Mutating a nanobody against a Nocardia DUF7683 domain-containing protein

The nanobody covers a patch of beta strands and adjoining loops on a DUF7683 domain-containing protein from Nocardia. Two exposed phenylalanines lie in this patch, bordered by small residues and glutamates. Every structure and binding outcome described here is computed rather than measured.

Target sequence: MRLVVTVFDNASAGLVEEVDVTAVGHESAAELLGVPFENLVYVQPLNSEQVSEISRRTGIALTVDTDKRSYFLEGQAEFPGETWPPVDADE

Starting nanobody: DVQLVESGGGVVQPGGSLRLSCVASGYLSDFHLVGWYRQAPGKEREKVAHIFLNGATYYADSAKGRFTISRDESKNTVYLQMNSLRPEDTAAYYCRADILRLRREYWGQGTLVTVSS

Predicted starting complex, target first:
């Protein structure tokens, strides 16, 4: 399962980017968010401190601008051999 | 399947207030984004407001200062508080909810708001 940070523009609601942050570690992410590990499959809102900490732990650059953007963490199926049940496409 | 049910519409005089409710059949925390749209007869549907799961909000210029969108997770409901209503606010109001995990949007059936003297 991948961990992904999904970034939205607050005004347009448009998707700005998706960033693979699986390197942060599943247990580490659950601890950072204060949620049970099994809840990582659900979308989790991130505050600015959590986004900065994910960036720090992974070394991946994430621009933090919570006035203009909303950040979420979600679990996704890995590319090979896994699928999510997407609603608007046939699996 | 996800269902959204709007309520709270009705007839009100100019300057009056109404609170619209959108109740989801699933958990509200599954929707990263919820919005209110409206459509007056003969016009295109337009966004009124939206709220992200993290609480970030957006209002169209026509709604700023008069309308407030909010979430109540315990009731699985998103509200649109409409104050200082004007005849031009007359429209069918629709709730839209997006599920990020599924990359899918859902719409309610609408609730009618009529502002007339």
């Amino acid at each position: 399962m991948r961990l992904v940070v999904t970034v939205f523009d607050n005004a347009s609601a448009g998707l700005v980017e998706e960033v693979d942050v699986t390197a942060v570690g599943h247990e580490s992410a659950a601890e950072l968010l204060g949620v049970p590990f099994e809840n990582l499959v659900y979308v989790q809102p991130l505050n600015s401190e959590q986004v900065s900490e994910i960036s720090r732990r992974t070394g991946i650059a994430l621009t933090v601008d919570t006035d203009k953007r909303s950040y979420f963490l979600e679990g996704q199926a890995e590319f090979p051999g896994e699928t999510w049940p997407p609603v608007d496409a046939d699996e | 399947d996800v269902q959204l049910v709007e309520s709270g519409g009705g007839v009100v005089q100019p300057g009056g207030s109404l609170r619209l409710s959108c109740v989801a059949s699933g958990y509200l925390s599954d929707f990263h984004l919820v919005g209110w749209y409206r459509q007056a007869p003969g016009k295109e549907r337009e966004k009124v407001a939206h709220i992200f799961l993290n609480g970030a909000t957006y209002y169209a210029d026509s709604a700023k200062g008069r309308f407030t969108i909010s979430r109540d997770e315990s009731k699985n409901t998103v509200y649109l508080q409409m104050n200082s209503l004007r005849p031009e606010d007359t429209a069918a109001y629709y709730c839209r909810a997006d599920i990020l995990r599924l990359r899918r949007e859902y719409w309610g059936q609408g609730t009618l708001v009529t502002v007339s003297s």

Residues are numbered sequentially along each chain, without an antibody numbering scheme. Mutations are always in the nanobody. Each variant is built on and compared with the incumbent, the best design so far, and is discarded unless it replaces it.

We begin with F52Y+R101K+L102K. F52, in CDR2, rests against target F8, N10, A13, S70 and F72, while in CDR3, R101 touches target W84 and L102 grazes P85. The variant is predicted to be deleterious. Y52 hydrogen-bonds to the target's D9 backbone but loses A13, K101 gains a salt bridge to target E74, and K102 has no lasting contact. The new polar bonds apparently fail to repay the disturbed packing.

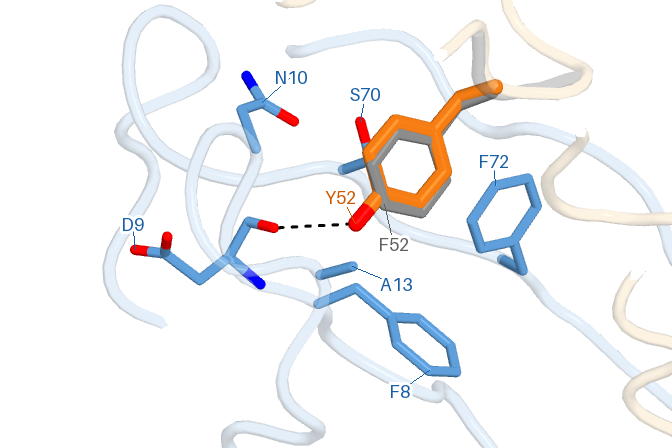
F52Y beside target F8, D9, A13 and F72, with the old side chain gray, the new one orange and target residues blue. Each close-up shows one of several predicted models, with close polar atoms joined by dashes; the text goes by what most predictions agree on, which may be fewer bonds.

F52L+L53Y+R104G changes that same phenylalanine, its neighbor L53, which lies on target P45 and F72, and R104, which brushes target V87 and D88. The combination is computed to be strongly unfavorable, with no reliable binding mode. Losing the ring at 52 while enlarging 53 may spoil the fit of CDR2.

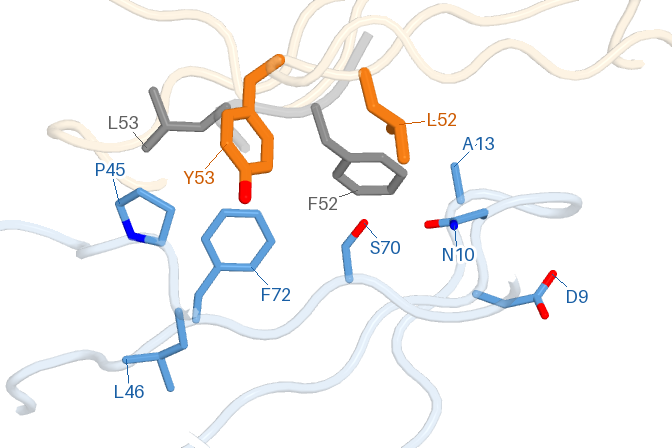
F52L and L53Y with target N10, A13, P45 and F72.

Y58N replaces a CDR2 tyrosine that touches only target A11. It is predicted to be neutral. Asparagine keeps the contact, suggesting that it does not require a large ring.

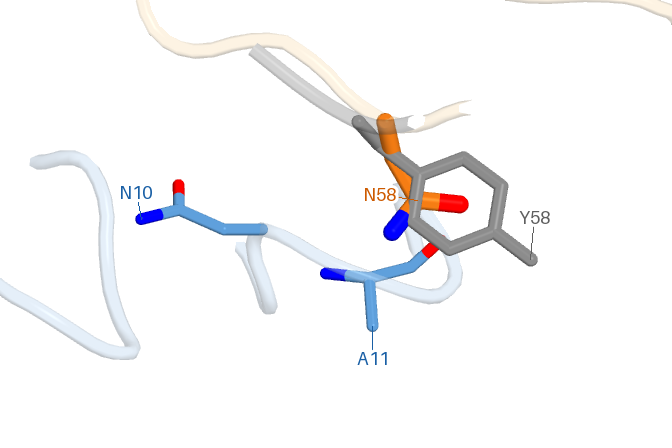
Y58N beside target N10 and A11.

In S29Y+Y58I+L100I, the CDR1 serine skims target V43, Y58 meets A11, and the CDR3 leucine lies across target T6, F8 and E74. The prediction is strongly deleterious. No dependable complex emerges, so contacts cannot identify which mutation is responsible.

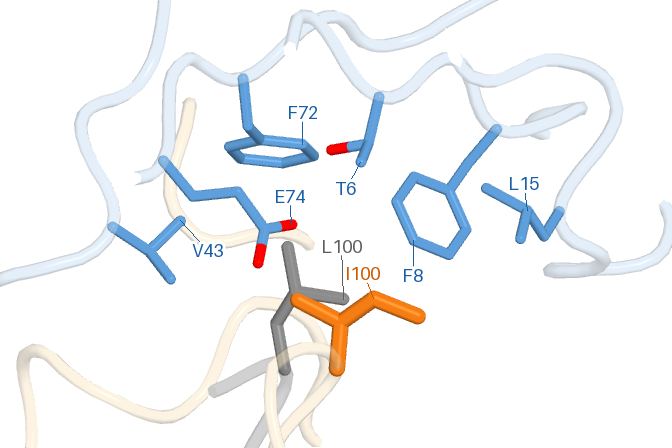
L100I with target T6, F8, V43 and E74.

F52Y alone adds just a hydroxyl to the ring lying between target F8, N10, A13, S70 and F72. This is computed to be unfavorable. The bond to the target's D9 backbone returns, but both Y52 and nanobody L33 lose target A13. Accommodating the hydroxyl probably costs more in packing than the hydrogen bond supplies.

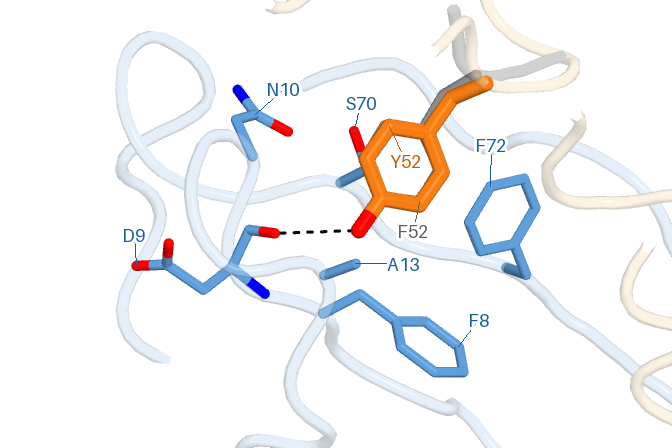
F52Y among target F8, D9, N10, A13 and F72.

L33Q+L100F+Y106W alters the CDR1 leucine on target A13, the leucine on T6, F8 and E74, and a CDR3 tyrosine with no stable target contact. Together they are predicted to be deleterious. Q33 retains A13 and W106 stays unengaged. F100 leaves target E74 for L15 and E18, and nanobody R103 loses its salt bridge to E74, perhaps displaced by the larger ring.

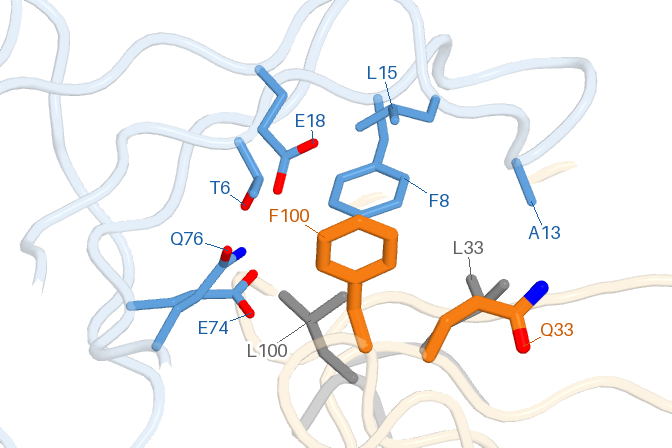
L100F and L33Q with target F8, A13, L15, E18 and E74.

N54H+Y58I+Y106T replaces a CDR2 asparagine that hydrogen-bonds to target S70, along with the tyrosine on A11 and the unengaged Y106. The result is computed to be strongly unfavorable, and the nanobody cannot be placed with confidence. Histidine may be too bulky beside S70, although Y58I has now appeared in two such variants.

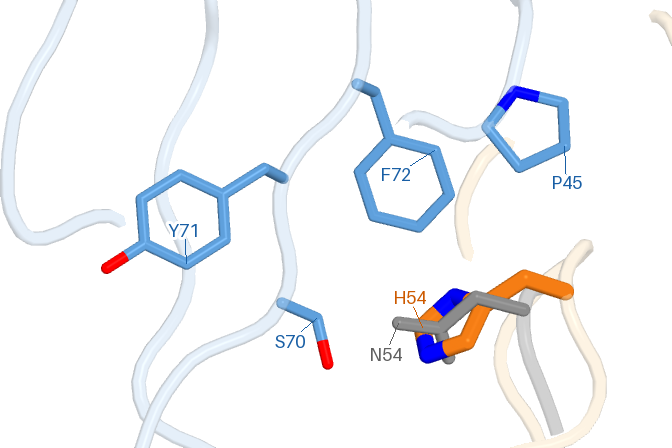
N54H near target P45, S70 and F72.

H32F+L100I+Y106F targets the CDR1 histidine on target F8 and F72, the leucine on T6, F8 and E74, and Y106 again. The predicted effect is neutral. F32 keeps both aromatic partners, I100 trades target T6 for V43, and F106 stays free. Nanobody N54 gains target F72 while F52 loses S70, so the gains and losses plausibly cancel.

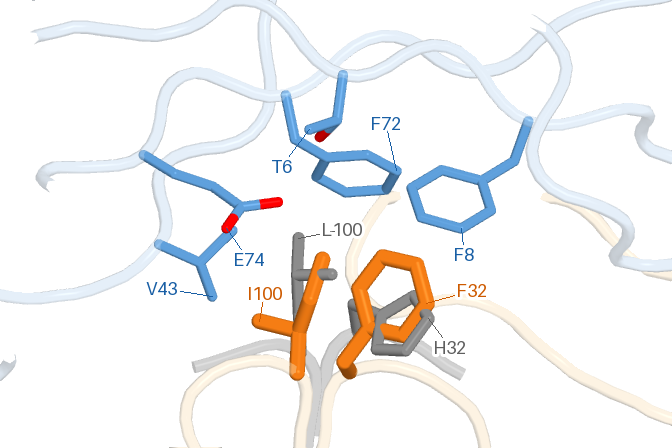
L100I and H32F with target F8, V43, F72 and E74.

Y58S puts a small polar residue in place of the ring on target A11. It is predicted to be neutral. Serine keeps A11 and bonds to its backbone, and nanobody K47 bonds to the backbone of target S12. Such peripheral hydrogen bonds probably gain little over bonds to water.

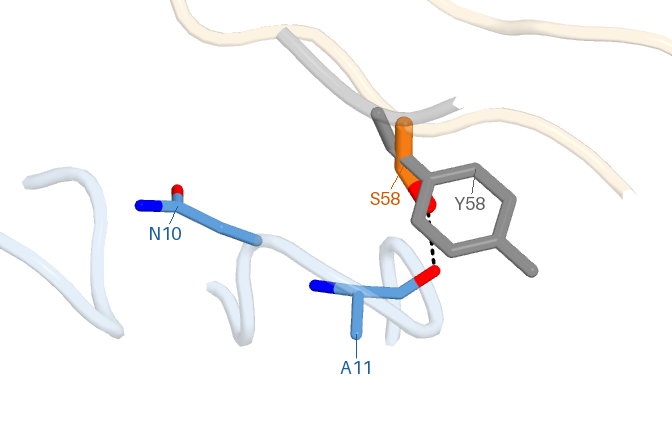
Y58S next to target N10 and A11.

L53R+Y58F+L102E changes the leucine on target P45 and F72, the tyrosine on A11, and the leucine grazing P85. This set is predicted to be beneficial and becomes the incumbent. R53 keeps both contacts and adds a hydrogen bond to the target's V43 backbone. F58 retains A11, E102 has no lasting partner, and L100 gains target F72. Arginine's long stem and polar tip could explain the gain, but no variant isolates it.

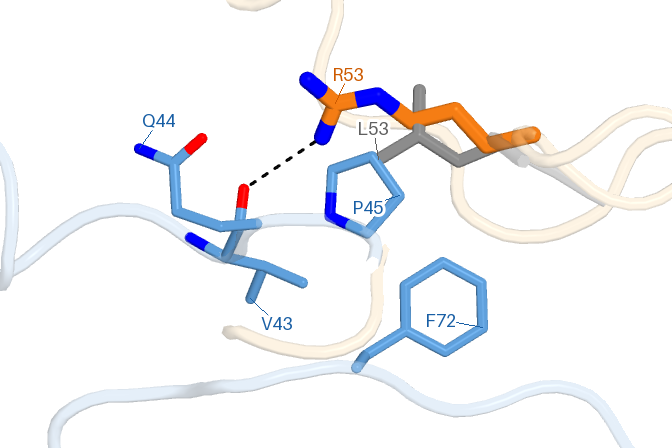
L53R with target V43, Q44, P45 and F72.

H32I+H50L+N54F makes three polar residues hydrophobic. H32 lies on target F8 and F72, while H50, in CDR2, touches A13 and bonds to the N10 backbone, and N54 bonds to S70. The outcome is computed to be strongly unfavorable, without a credible pose. Neither L50 nor F54 can supply the original side-chain hydrogen bond, a likely part of the cost.

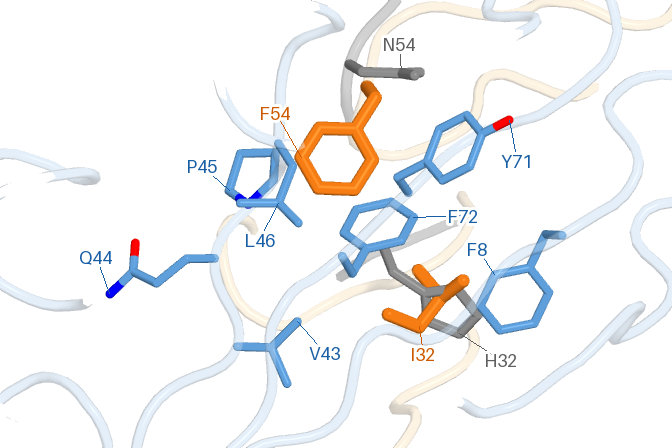
N54F and H32I, overlaid on the incumbent's pose, near target F8, P45 and F72.

I99N changes a CDR3 residue that makes no persistent target contact. It is computed to be favorable and is carried forward. Asparagine makes none either, so contacts do not explain the gain; an effect on loop shape is possible.

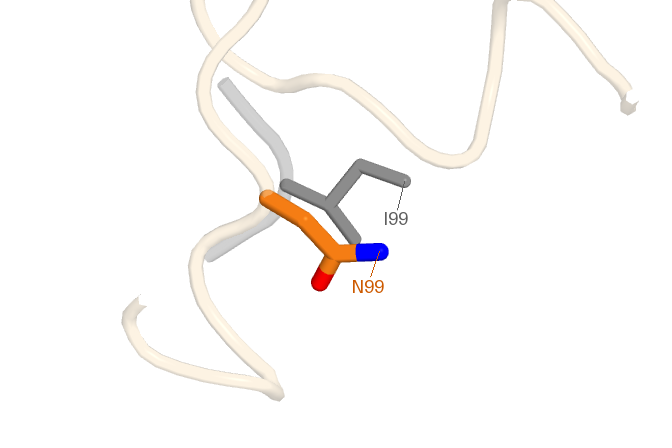
I99N, with no target residue close enough to draw.

F52Y+R53K+L100I revisits the ring beside target A13, the arginine on V43, P45 and F72, and the leucine now spanning T6, F8, V43, F72 and E74. It is predicted to be deleterious. The pose shifts, bringing nanobody S29 onto target Y42 and V43, and H32 onto V43. Y52 again swaps A13 for D9, K53 loses P45, and I100 touches only F8 and A13. Nanobody H50 loses A13 and R103 loses its salt bridges to target E18 and E74. These losses seem to outweigh the CDR1 gains.

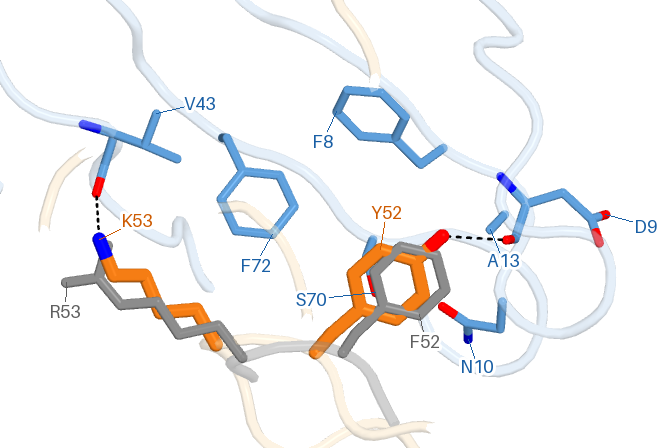
F52Y and R53K with target D9, A13, V43 and F72.

H50N+F58L+L100F replaces the histidine on target N10 and A13, the ring on A11, and that broadly engaged leucine. The variant is computed to be strongly unfavorable and finds no trustworthy placement. Shorter asparagine may miss the N10 backbone, and F100 may crowd its site.

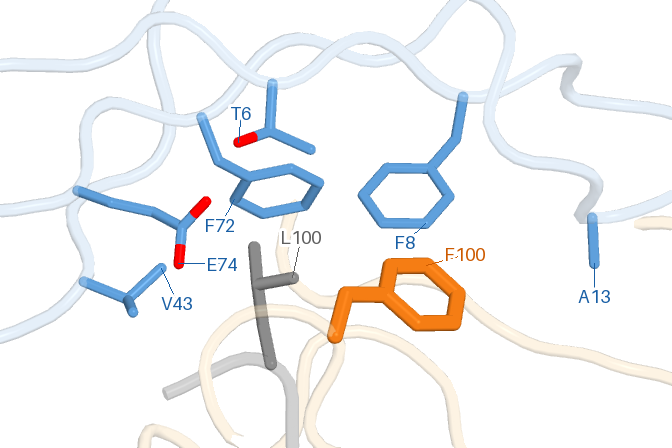
L100F, overlaid on the incumbent's pose, near target T6, F8, F72 and E74.

F52H+N54D+R103N alters the ring on target F8 and F72, the hydrogen bond to S70, and the arginine paired with target E18 and E74. It is predicted to be strongly deleterious, leaving the binding mode unresolved. A more polar ring and a more negative charge probably suit this aromatic, acid-edged patch poorly.

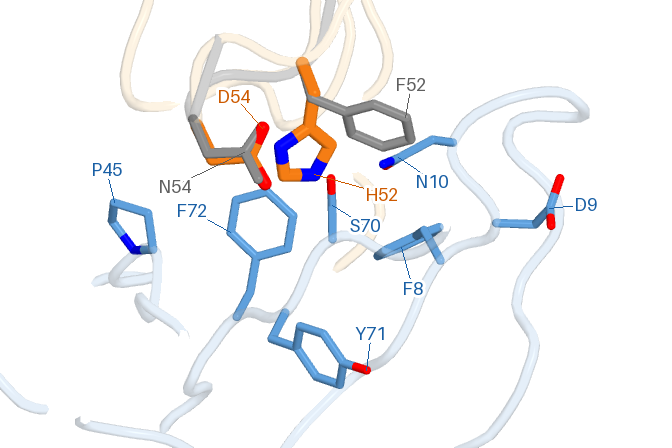
F52H and N54D, overlaid on the incumbent's pose, near target F8, S70 and F72.

In N54T+R101I+R104K, the asparagine bonds to target S70, R101 only skims target V41, Y42, V43 and E74, and R104 has no stable partner. The combination is predicted to be beneficial and becomes the incumbent. T54 keeps the S70 bond while nestling against P45, S70 and F72, I101 covers target T6, F8 and L15, and K104 stays free.

The pose also shifts. Nanobody S29 meets target Y42 and forms a backbone-to-backbone hydrogen bond with V43, which H32 also reaches, while H50 loses A13, R53 loses F72 and L100 loses T6. Added nonpolar packing is a plausible cause of the gain, though the mutations are not tested separately.

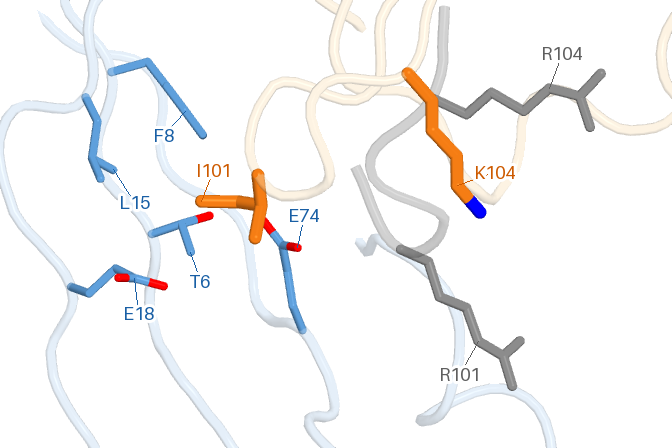
R101I and R104K, with the old nanobody overlaid on the new pose, near target T6, F8, L15 and E18.

L100I alone changes a leucine that now sits on target F8 and A13. It is computed to be unfavorable. I100 reaches more target residues (T6, F8, V43, F72 and E74), and H50, R53 and I101 also add contacts, but S29 and H32 lose their new ones. Branching near the backbone may disturb this particular arrangement, since the same mutation was part of a neutral variant earlier.

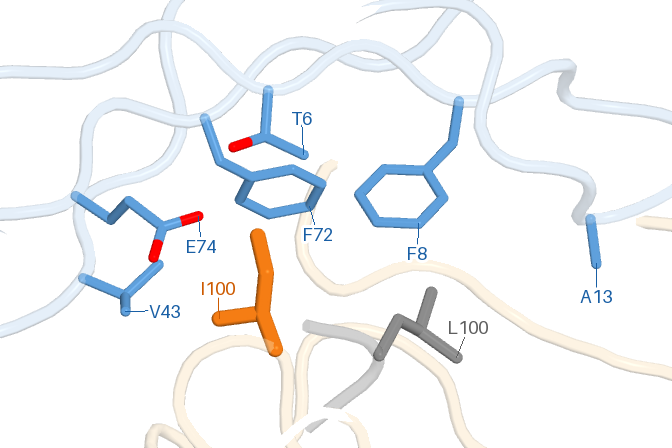
L100I with target F8, A13, V43 and F72.

H50K+L100P+I101L replaces the histidine bonded to the target's N10 backbone, the leucine on F8 and A13, and the isoleucine on T6, F8 and L15. The prediction is strongly deleterious, with no convincing complex. Proline could distort CDR3 and lysine could lose the N10 bond, but their effects cannot be separated.

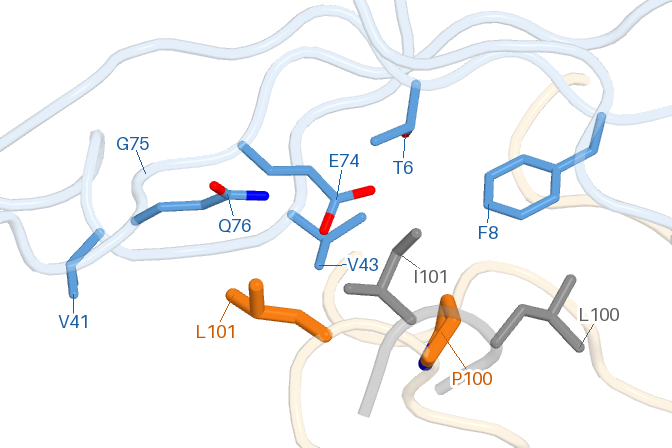
I101L and L100P, overlaid on the incumbent's pose, near target T6, F8, V43 and E74.

The best design carries L53R+N54T+Y58F+I99N+R101I+L102E+R104K. It is predicted to bind far better than the starting nanobody, with a confidently modelled interface.

Final nanobody: DVQLVESGGGVVQPGGSLRLSCVASGYLSDFHLVGWYRQAPGKEREKVAHIFRTGATFYADSAKGRFTISRDESKNTVYLQMNSLRPEDTAAYYCRADNLIERKEYWGQGTLVTVSS

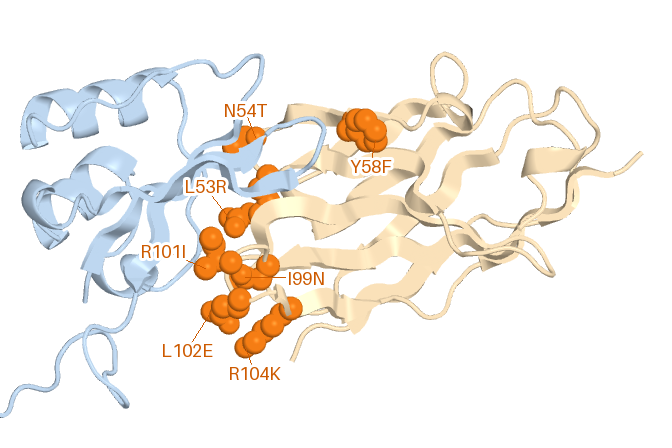
The final complex, with the target pale blue, the nanobody pale orange and mutated side chains as orange spheres.

Against this target, the predictions favor close packing over its F8 and F72, surrounded by a few well-placed hydrogen bonds. Nanobody position 52 does best as phenylalanine, and 32 suits a ring, with histidine also bonding to target E74 in the final model. Leucine at 100 and isoleucine at 101 extend the nonpolar cover to target T6, A13 and L15. Around them, H50 bonds to the target's N10 backbone, R53 and S29 to its V43 backbone, and compact T54 to its S70. Position 58 tolerates small polar or aromatic residues, and 99 prefers asparagine to isoleucine for reasons the contacts leave open.

The predictions argue against tyrosine at 52, and against isoleucine at 100 in the final setting. More tentatively, because these changes came only in combinations, they discourage replacing H50, rings at 54, phenylalanine or proline at 100, and isoleucine or leucine at 58. An extra hydrogen bond or contact appears worthwhile only when it preserves the surrounding fit.